Designing a minibinder against a molybdenum carrier protein

The target is the molybdenum carrier protein of a Verrucomicrobiae bacterium: MNESTHPAPSPITLISGGQTGADRAALDVAISLGLPHGGWCPKGRLAEDGPLPIRYQLRQTPTKNYLDRTERNVVGSGATVIFCRGKLSRGSRRTLKLAAEHQRPVLEVILPVKGEPDFEAIATRVRDFVREHQIRKLNVAGSRESTALGIHDEVSRILKLVFATDGEDSGKG

The starting binder has 66 residues: DIEAFSVELDDGSTVRFYVYLDKNGRAKLNFNPPRGSRRSLRSFSARVLREAARHAAAAARRLRAQ

Predicted complex (target, then binder):
Amino acid sequence: MNESTHPAPSPITLISGGQTGADRAALDVAISLGLPHGGWCPKGRLAEDGPLPIRYQLRQTPTKNYLDRTERNVVGSGATVIFCRGKLSRGSRRTLKLAAEHQRPVLEVILPVKGEPDFEAIATRVRDFVREHQIRKLNVAGSRESTALGIHDEVSRILKLVFATDGEDSGKG
Amino acid sequence: DIEAFSVELDDGSTVRFYVYLDKNGRAKLNFNPPRGSRRSLRSFSARVLREAARHAAAAARRLRAQ
């Protein structure tokens, strides 16, 4: 069996809070692939590297509280994938708890501290997760760049592998 | 805070469970819902439920000790 008998459906929307690292990778990948993106950010469009540029189409919550925008992104999405290096960070454990409380599917992806990630295996896990739960809006969370140097690049590579058009995806040209 | 653990089902697949304290300090046990949201705790075998209960009790003790 080497081919799909039915073309791919409409594109997924990538959601995040706009923070550096995993969050930002989702937005940058969506823009580069022409996928819709969105999500909530704190009042002031806050992130550790300064206010978010306007190209990121995020809505602001009423407060500067990072947890408020995290909860809104979990609830506003069909599922959450969390990327961290080595182990879940404290912030990512809070995201996990919010997903559990709201009964949203969640996938934890722990990237290696040493050596290169197995990008193909990880992409397969994420792809299967998205398909299994028929996700239309995927919330991407995880470590900030300052606490997990290089995670933006690694998450970007994973998400490009998952959502590129070279499989049984839509094929819009 | 939250704790997670995995339990192998009778068919060899794995389910991930989550334990956290609610606003009243009571321990709650959840898991990723299956496609279609039809799976409940009642769908698991007695072995799986006993194993999950042991892990959840230990997790709850750790969470309360924080």
């Amino acid at each position: 069996m080497n081919e799909s008998t039915h073309p791919a459906p409409s594109p997924i929307t990538l959601i995040s809070g706009g923070q550096t690292g995993a969050d930002r990778a989702a937005l940058d990948v969506a823009i580069s692939l022409g996928l819709p993106h969105g999500g909530w950010c704190p009042k002031g469009r806050l992130a550790e590297d300064g206010p978010l540029p306007i190209r990121y189409q995020l809505r602001q919550t009423p407060t500067k509280n990072y947890l408020d925008r995290t909860e809104r992104n979990v609830v506003g999405s069909g599922a959450t994938v969390i990327f961290c290096r080595g182990k879940l960070s404290r912030g990512s454990r809070r995201t996990l708890k919010l997903a559990a409380e709201h009964q949203r599917p969640v996938l934890e992806v722990i990237l290696p501290v040493k050596g290169e990630p197995d990008f193909e295996a990880i992409a397969t896990r994420v792809r299967d997760f998205v398909r299994e739960h028929q996700i239309r809006k995927l919330n991407v969370a995880g470590s900030r760049e300052s606490t997990a140097l290089g995670i933006h690049d690694e998450v970007s590579r994973i998400l490009k592998l998952v959502f590129a058009t070279d499989g049984e995806d839509s094929g819009k040209g | 805070d939250i704790e997670a653990f995995s339990v192998e089902l009778d068919d060899g697949s794995t389910v991930r469970f989550y334990v956290y304290l609610d606003k009243n300090g009571r321990a709650k046990l959840n898991f990723n819902p299956p496609r279609g949201s039809r799976r409940s705790l009642r769908s698991f075998s007695a072995r799986v439920l006993r194993e999950a209960a042991r892990h959840a009790a230990a997790a709850a003790r750790r969470l309360r000790a924080q």

The site comprises a helical stretch of the target from Arg93 to Glu101, the following loop, a strand bearing Val106 and Glu108, and a helical patch around Glu132. It offers nonpolar surface at Leu96, Ala100 and Val106 amid charged side chains. The binder meets it with its second and third strands and with loop residues. All structures and binding effects here are model predictions, and experiments might show otherwise. Each candidate is compared with the baseline, the best design so far.

Carrying D1E and L21K, the binder is predicted to be impaired in binding relative to the starting baseline. There, binder Asp1 forms a salt bridge with target Arg93, and the backbone of Leu21, in the second strand, hydrogen-bonds to target Lys97. The candidate cannot be placed reliably on the target. A new lysine near Lys97 may be repelled, but the two changes cannot be separated. Neither is kept.

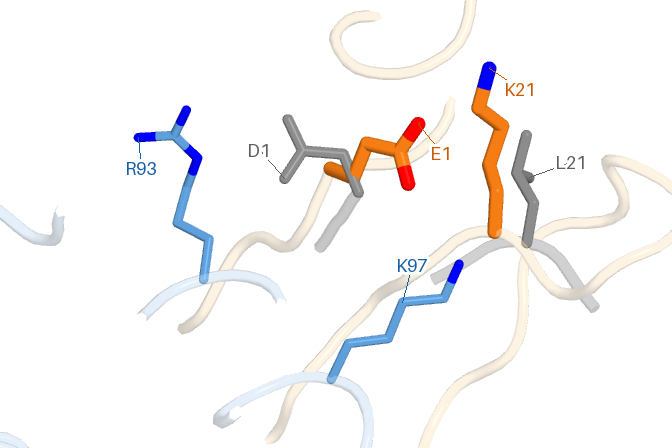
D1E and L21K, with old side chains in gray, new ones in orange, and target Arg93 and Lys97 in blue. Dashes in these pictures mark polar contacts in a single prediction; the discussion ignores those that don't recur across predictions.

The modelled interaction between the target and the Y18D, N30S candidate suffers greatly. In the baseline's second strand, Tyr18 rests against target Leu96, Ala100 and Val106 and hydrogen-bonds to Glu108, while binder Asn30, in the third, bonds to the Ala100 backbone. No dependable complex emerges. Aspartate plausibly uncovers the nonpolar patch and repels Glu108, though the shorter serine may also cost something.

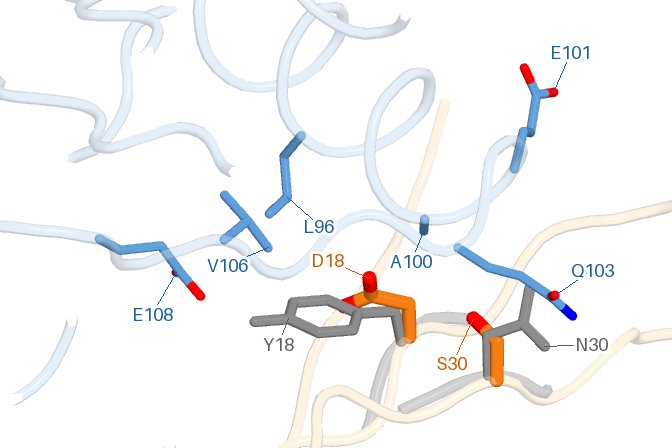
Y18D and N30S, laid onto the baseline's pose near target Leu96, Ala100, Val106 and Glu108.

Computed for N32Y: weaker binding to the target. The binder's loop residue Asn32 lies against target Pro105 and hydrogen-bonds to the backbone of Val106. With tyrosine, the binder's placement becomes uncertain. A bulky ring probably cannot reproduce the close approach of a small amide to the backbone, and Asn32 stays.

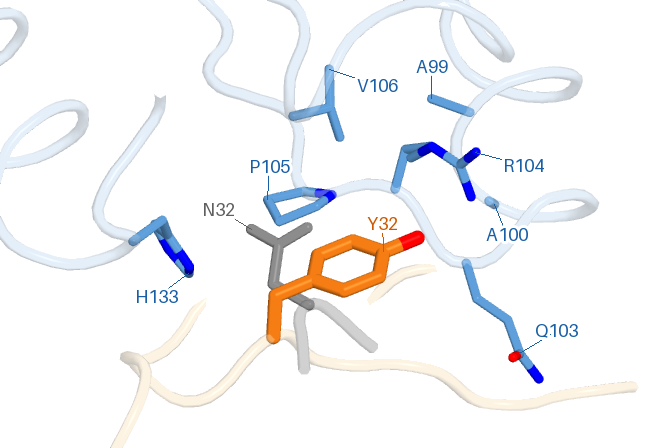
N32Y among target residues including Pro105, Val106 and His133.

With N30W and R35A, the predicted association with the target seems to improve. Binder position 30 trades its hydrogen bond to the backbone of target Ala100 for packing against Ala100 and Gln103. In the binder's loop, Arg35 touches target Gln134, whereas Ala35 touches Glu132. The broad indole may bury enough surface to repay the lost bond, although either change could supply the gain. Both enter the baseline.

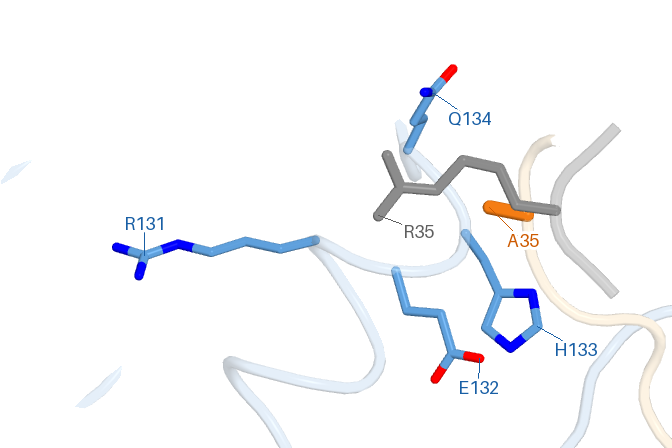
R35A beside target Arg131, Glu132, His133 and Gln134.

The expected consequence of I2V and R16N is greatly weakened binding. In the baseline, Ile2 nestles against target Arg93, Leu96 and Lys97, its backbone hydrogen-bonded to Arg93, and Arg16, on the binder's second strand, forms a salt bridge with target Glu108. The candidate has no trustworthy placement. Valine offers less packing surface and asparagine no charge, so both may contribute.

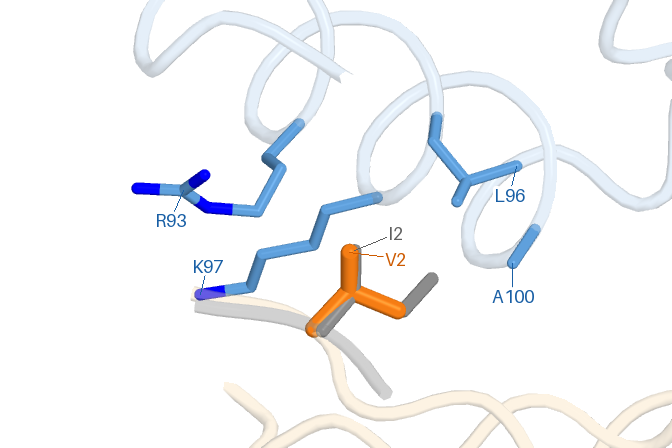
I2V beside target Arg93, Leu96, Lys97 and Ala100.

Carrying D1F and W30H, the binder is predicted to bind less well than the baseline. Asp1 only grazes the target in this baseline, whereas Phe1 leans on target Arg93, against which binder Ile2 stops packing. His30 still meets target Ala100 and Gln103 and adds a hydrogen bond to the Arg104 backbone. The new contacts apparently fail to offset the smaller ring, the disturbed Ile2, or both.

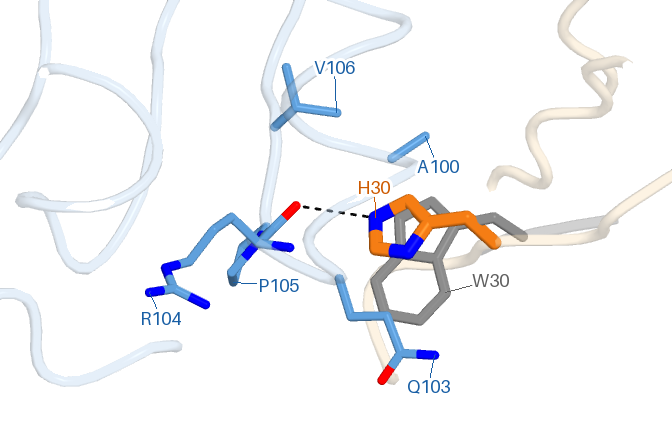
W30H near target Ala100, Gln103 and Arg104.

The computed interaction between the target and the Y20F, A52V candidate benefits. Phe20, on the binder's second strand, covers target Lys97, Ala100 and Glu101 just as tyrosine does. Position 52, in the binder's helix, has no persistent target contact before or after. The contacts do not explain the gain, though the tyrosine hydroxyl looks dispensable. Both changes are carried forward.

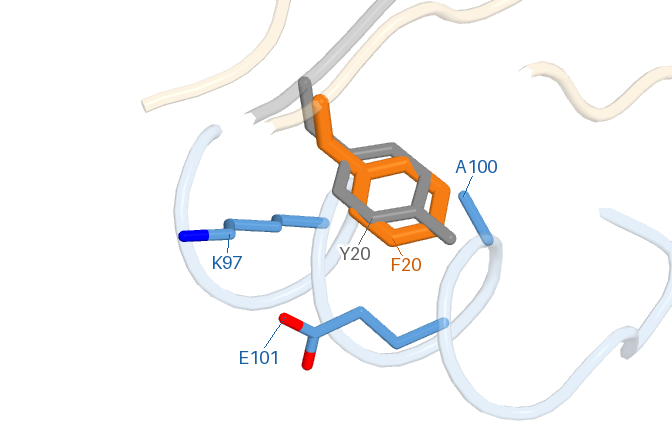
Y20F beside target Lys97, Ala100 and Glu101.

For R16Y, the computation gives much weaker binding. Binder Arg16 both packs against target Glu108 and pairs with its charge, and with tyrosine no convincing complex forms. This change stands alone, so it suggests that bulk and a hydroxyl cannot replace a positive charge here.

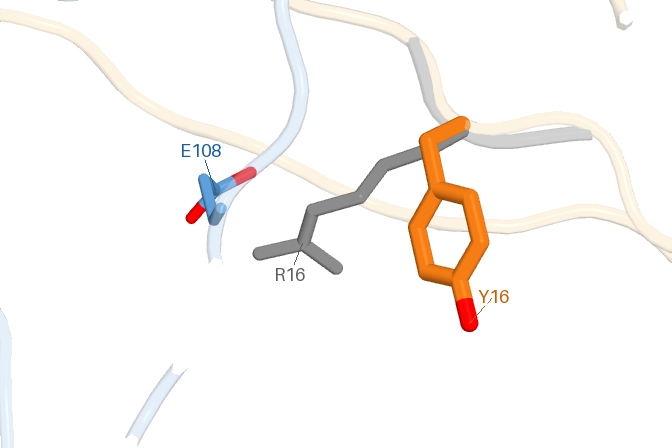
R16Y, laid onto the baseline's pose beside target Glu108.

With R16N and Y18D, the modelled association seems to deteriorate sharply. Target Glu108 has two partners in the baseline, Arg16 and Tyr18, and the latter also covers target Leu96 and Val106. The candidate replaces both, and its position is unresolved. An acid facing a glutamate that has lost its counter-charge is a likely cause.

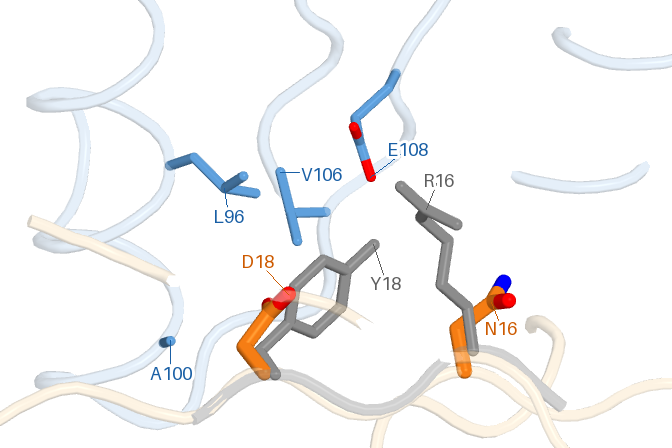
R16N and Y18D, laid onto the baseline's pose near target Leu96, Val106 and Glu108.

The predicted consequence of R16I is greatly weakened binding. Isoleucine is shorter than arginine and nonpolar, so it cannot keep the salt bridge to target Glu108, and the binder finds no reliable position. Although isoleucine generally suits strands, that seems a poor exchange for the charge pair.

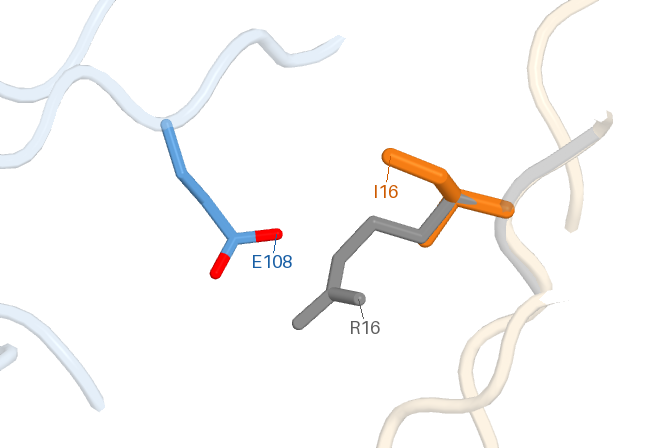
R16I, superimposed on the baseline's pose beside target Glu108.

Carrying Y18H and F20K, the binder is severely impaired in computed binding. The baseline's two rings together cover target Leu96, Lys97, Ala100, Glu101 and Val106, but the candidate's contacts cannot be assigned with confidence. Histidine may fall short of the bond Tyr18 makes to target Glu108, and lysine brings a like charge toward Lys97. Both probably cover the nonpolar surface less well.

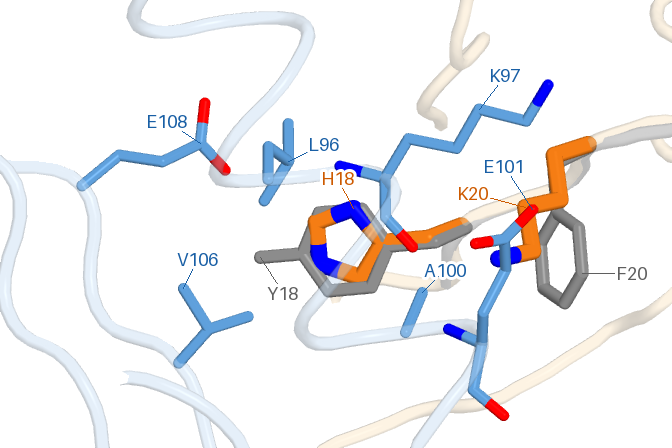
Y18H and F20K, laid onto the baseline's pose near target Leu96, Lys97, Glu101 and Glu108.

The predicted interaction between the target and the Y18M, W30M candidate suffers badly. Binder Tyr18 gives up the hydroxyl that bonds to target Glu108, Trp30 gives up the ring that lies on target Ala100 and Gln103, and no clear arrangement results. Methionine is nonpolar but flexible, so hydrophobicity alone appears insufficient at one or both positions.

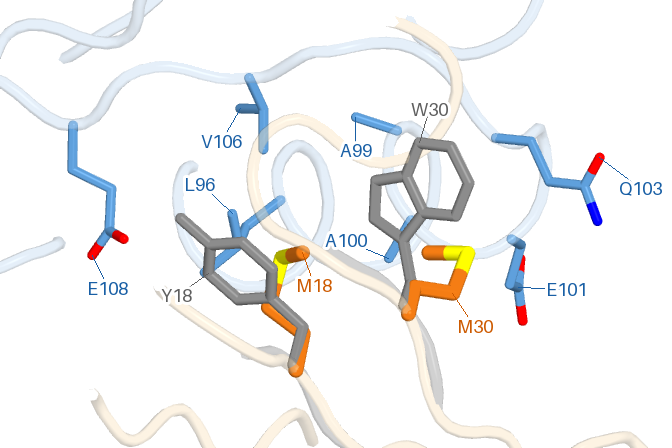
Y18M and W30M, superimposed on the baseline's pose near target Leu96, Ala100, Gln103 and Glu108.

Computed for W30V: far weaker binding. Binder Val30 still touches target Ala100 but no longer reaches Gln103. This single change shows that the tryptophan matters in the model, probably because it is wide enough to span the target's helix and the adjoining loop.

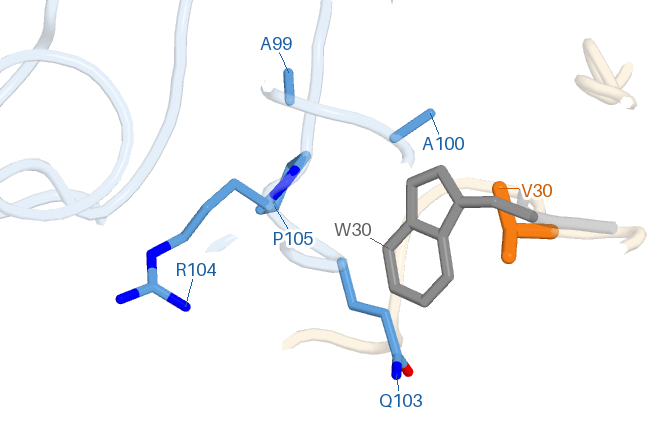
W30V among target residues including Ala100, Gln103 and Pro105.

With I2N and A35G, the association is predicted to deteriorate greatly. Baseline Ile2 fits against target Arg93, Leu96 and Lys97, while Ala35 merely brushes target Glu132. The candidate docks without confidence. A polar amide may suit Leu96 and the neighbouring hydrocarbon stems poorly, and glycine may loosen the binder's loop.

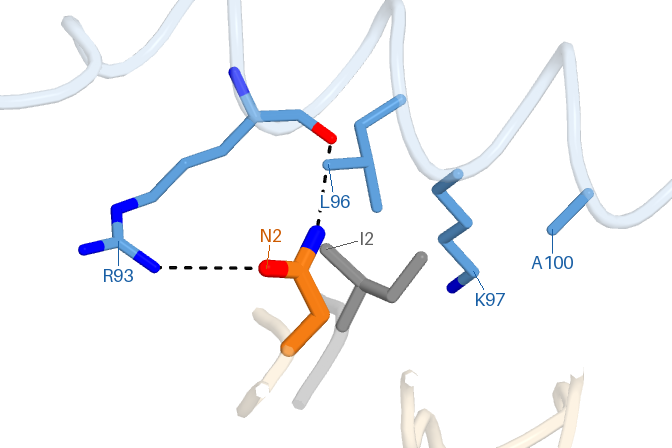
I2N beside target Arg93, Leu96, Lys97 and Ala100.

The modelled consequence of I2A and L21K is weakened binding. Both binder positions keep their backbone hydrogen bonds, to target Arg93 and Lys97 respectively, since such bonds need no particular side chain. Ala2 still touches target Leu96 and Lys97 but loses its packing against Arg93, and binder Asp1 gains a salt bridge to target Arg94. Reduced packing, the added lysine, or both may outweigh that bridge.

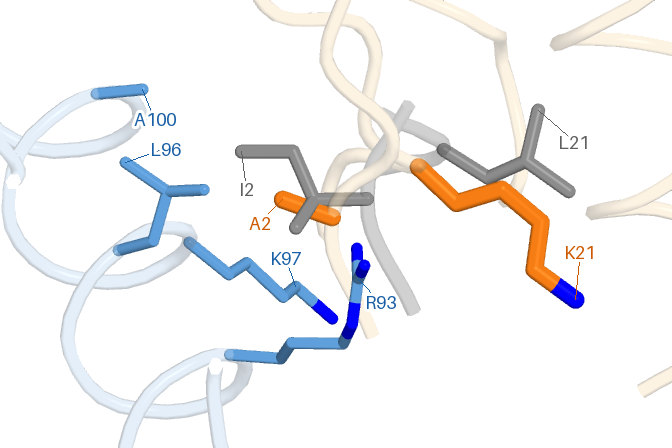
I2A and L21K near target Arg93, Leu96, Lys97 and Ala100.

Carrying H55N, the binder is improved in predicted binding over the baseline. Position 55 is in the binder's helix, and neither histidine nor asparagine there makes lasting contact with the target, so the contacts offer no explanation. The change joins the baseline.

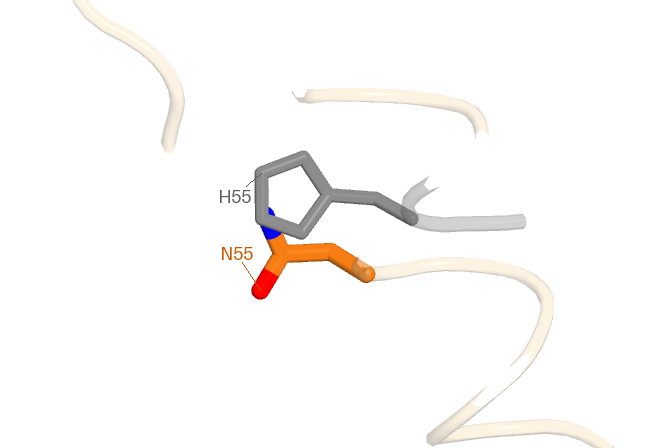
H55N, with no target residue close enough to be drawn.

The computed interaction between the target and the R16D, P33L candidate suffers greatly. Binder Asp16 loses arginine's packing and salt bridge with target Glu108 and finds no stable substitute. In the binder's loop, Leu33 skims target Pro105 and His133 as proline does, while Pro34 gains contact with target Glu132 and His133 and Ala35 leaves Glu132. Charge reversal is the likelier cause, given the other changes at position 16, though the altered loop may contribute.

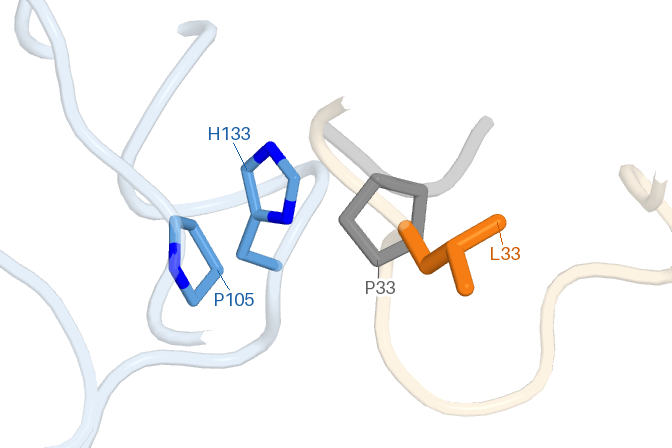
P33L beside target Pro105 and His133.

The best design carries Y20F, N30W, R35A, A52V and H55N. It has a confidently modelled interface and is predicted to bind far better than the start: DIEAFSVELDDGSTVRFYVFLDKNGRAKLWFNPPAGSRRSLRSFSARVLREVARNAAAAARRLRAQ

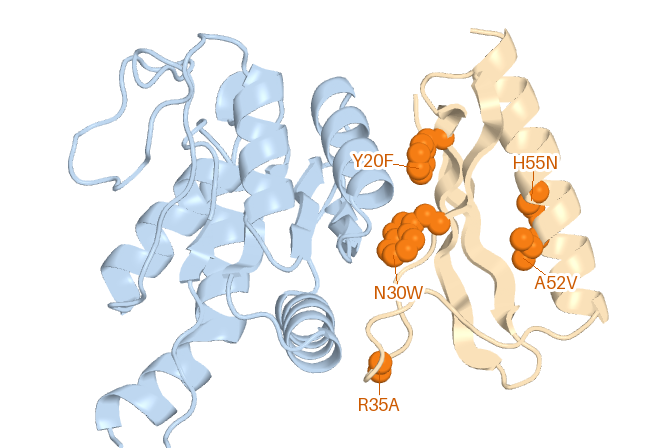
The final complex, with the target in pale blue, the binder in pale orange, and side chains that differ from the start as orange spheres.

Against this target, the predictions favor binder strands that present one long positive side chain and three aromatic rings. Arg16 pairs with target Glu108, and Tyr18 hydrogen-bonds to the same glutamate while covering Leu96 and Val106. Binder Phe20 lies over target Lys97, Ala100 and Glu101, and Trp30 spans target Ala100 and Gln103. In the binder's loops, they favor a sizeable nonpolar Ile2 against target Arg93, Leu96 and Lys97, and a compact Asn32 bonded to the backbone of target Val106. Small binder residues meet target Glu132, Ala35 by packing and Gly36 through a hydrogen bond between backbones.

The clearest things to avoid, each seen in a single change, are losing the positive charge at binder position 16, shrinking Trp30 to a small side chain, and putting a bulky ring at 32. With less certainty, because the changes come in pairs, the predictions also disfavor replacing Tyr18, making position 2 smaller or polar, and placing lysine at 20 or 21.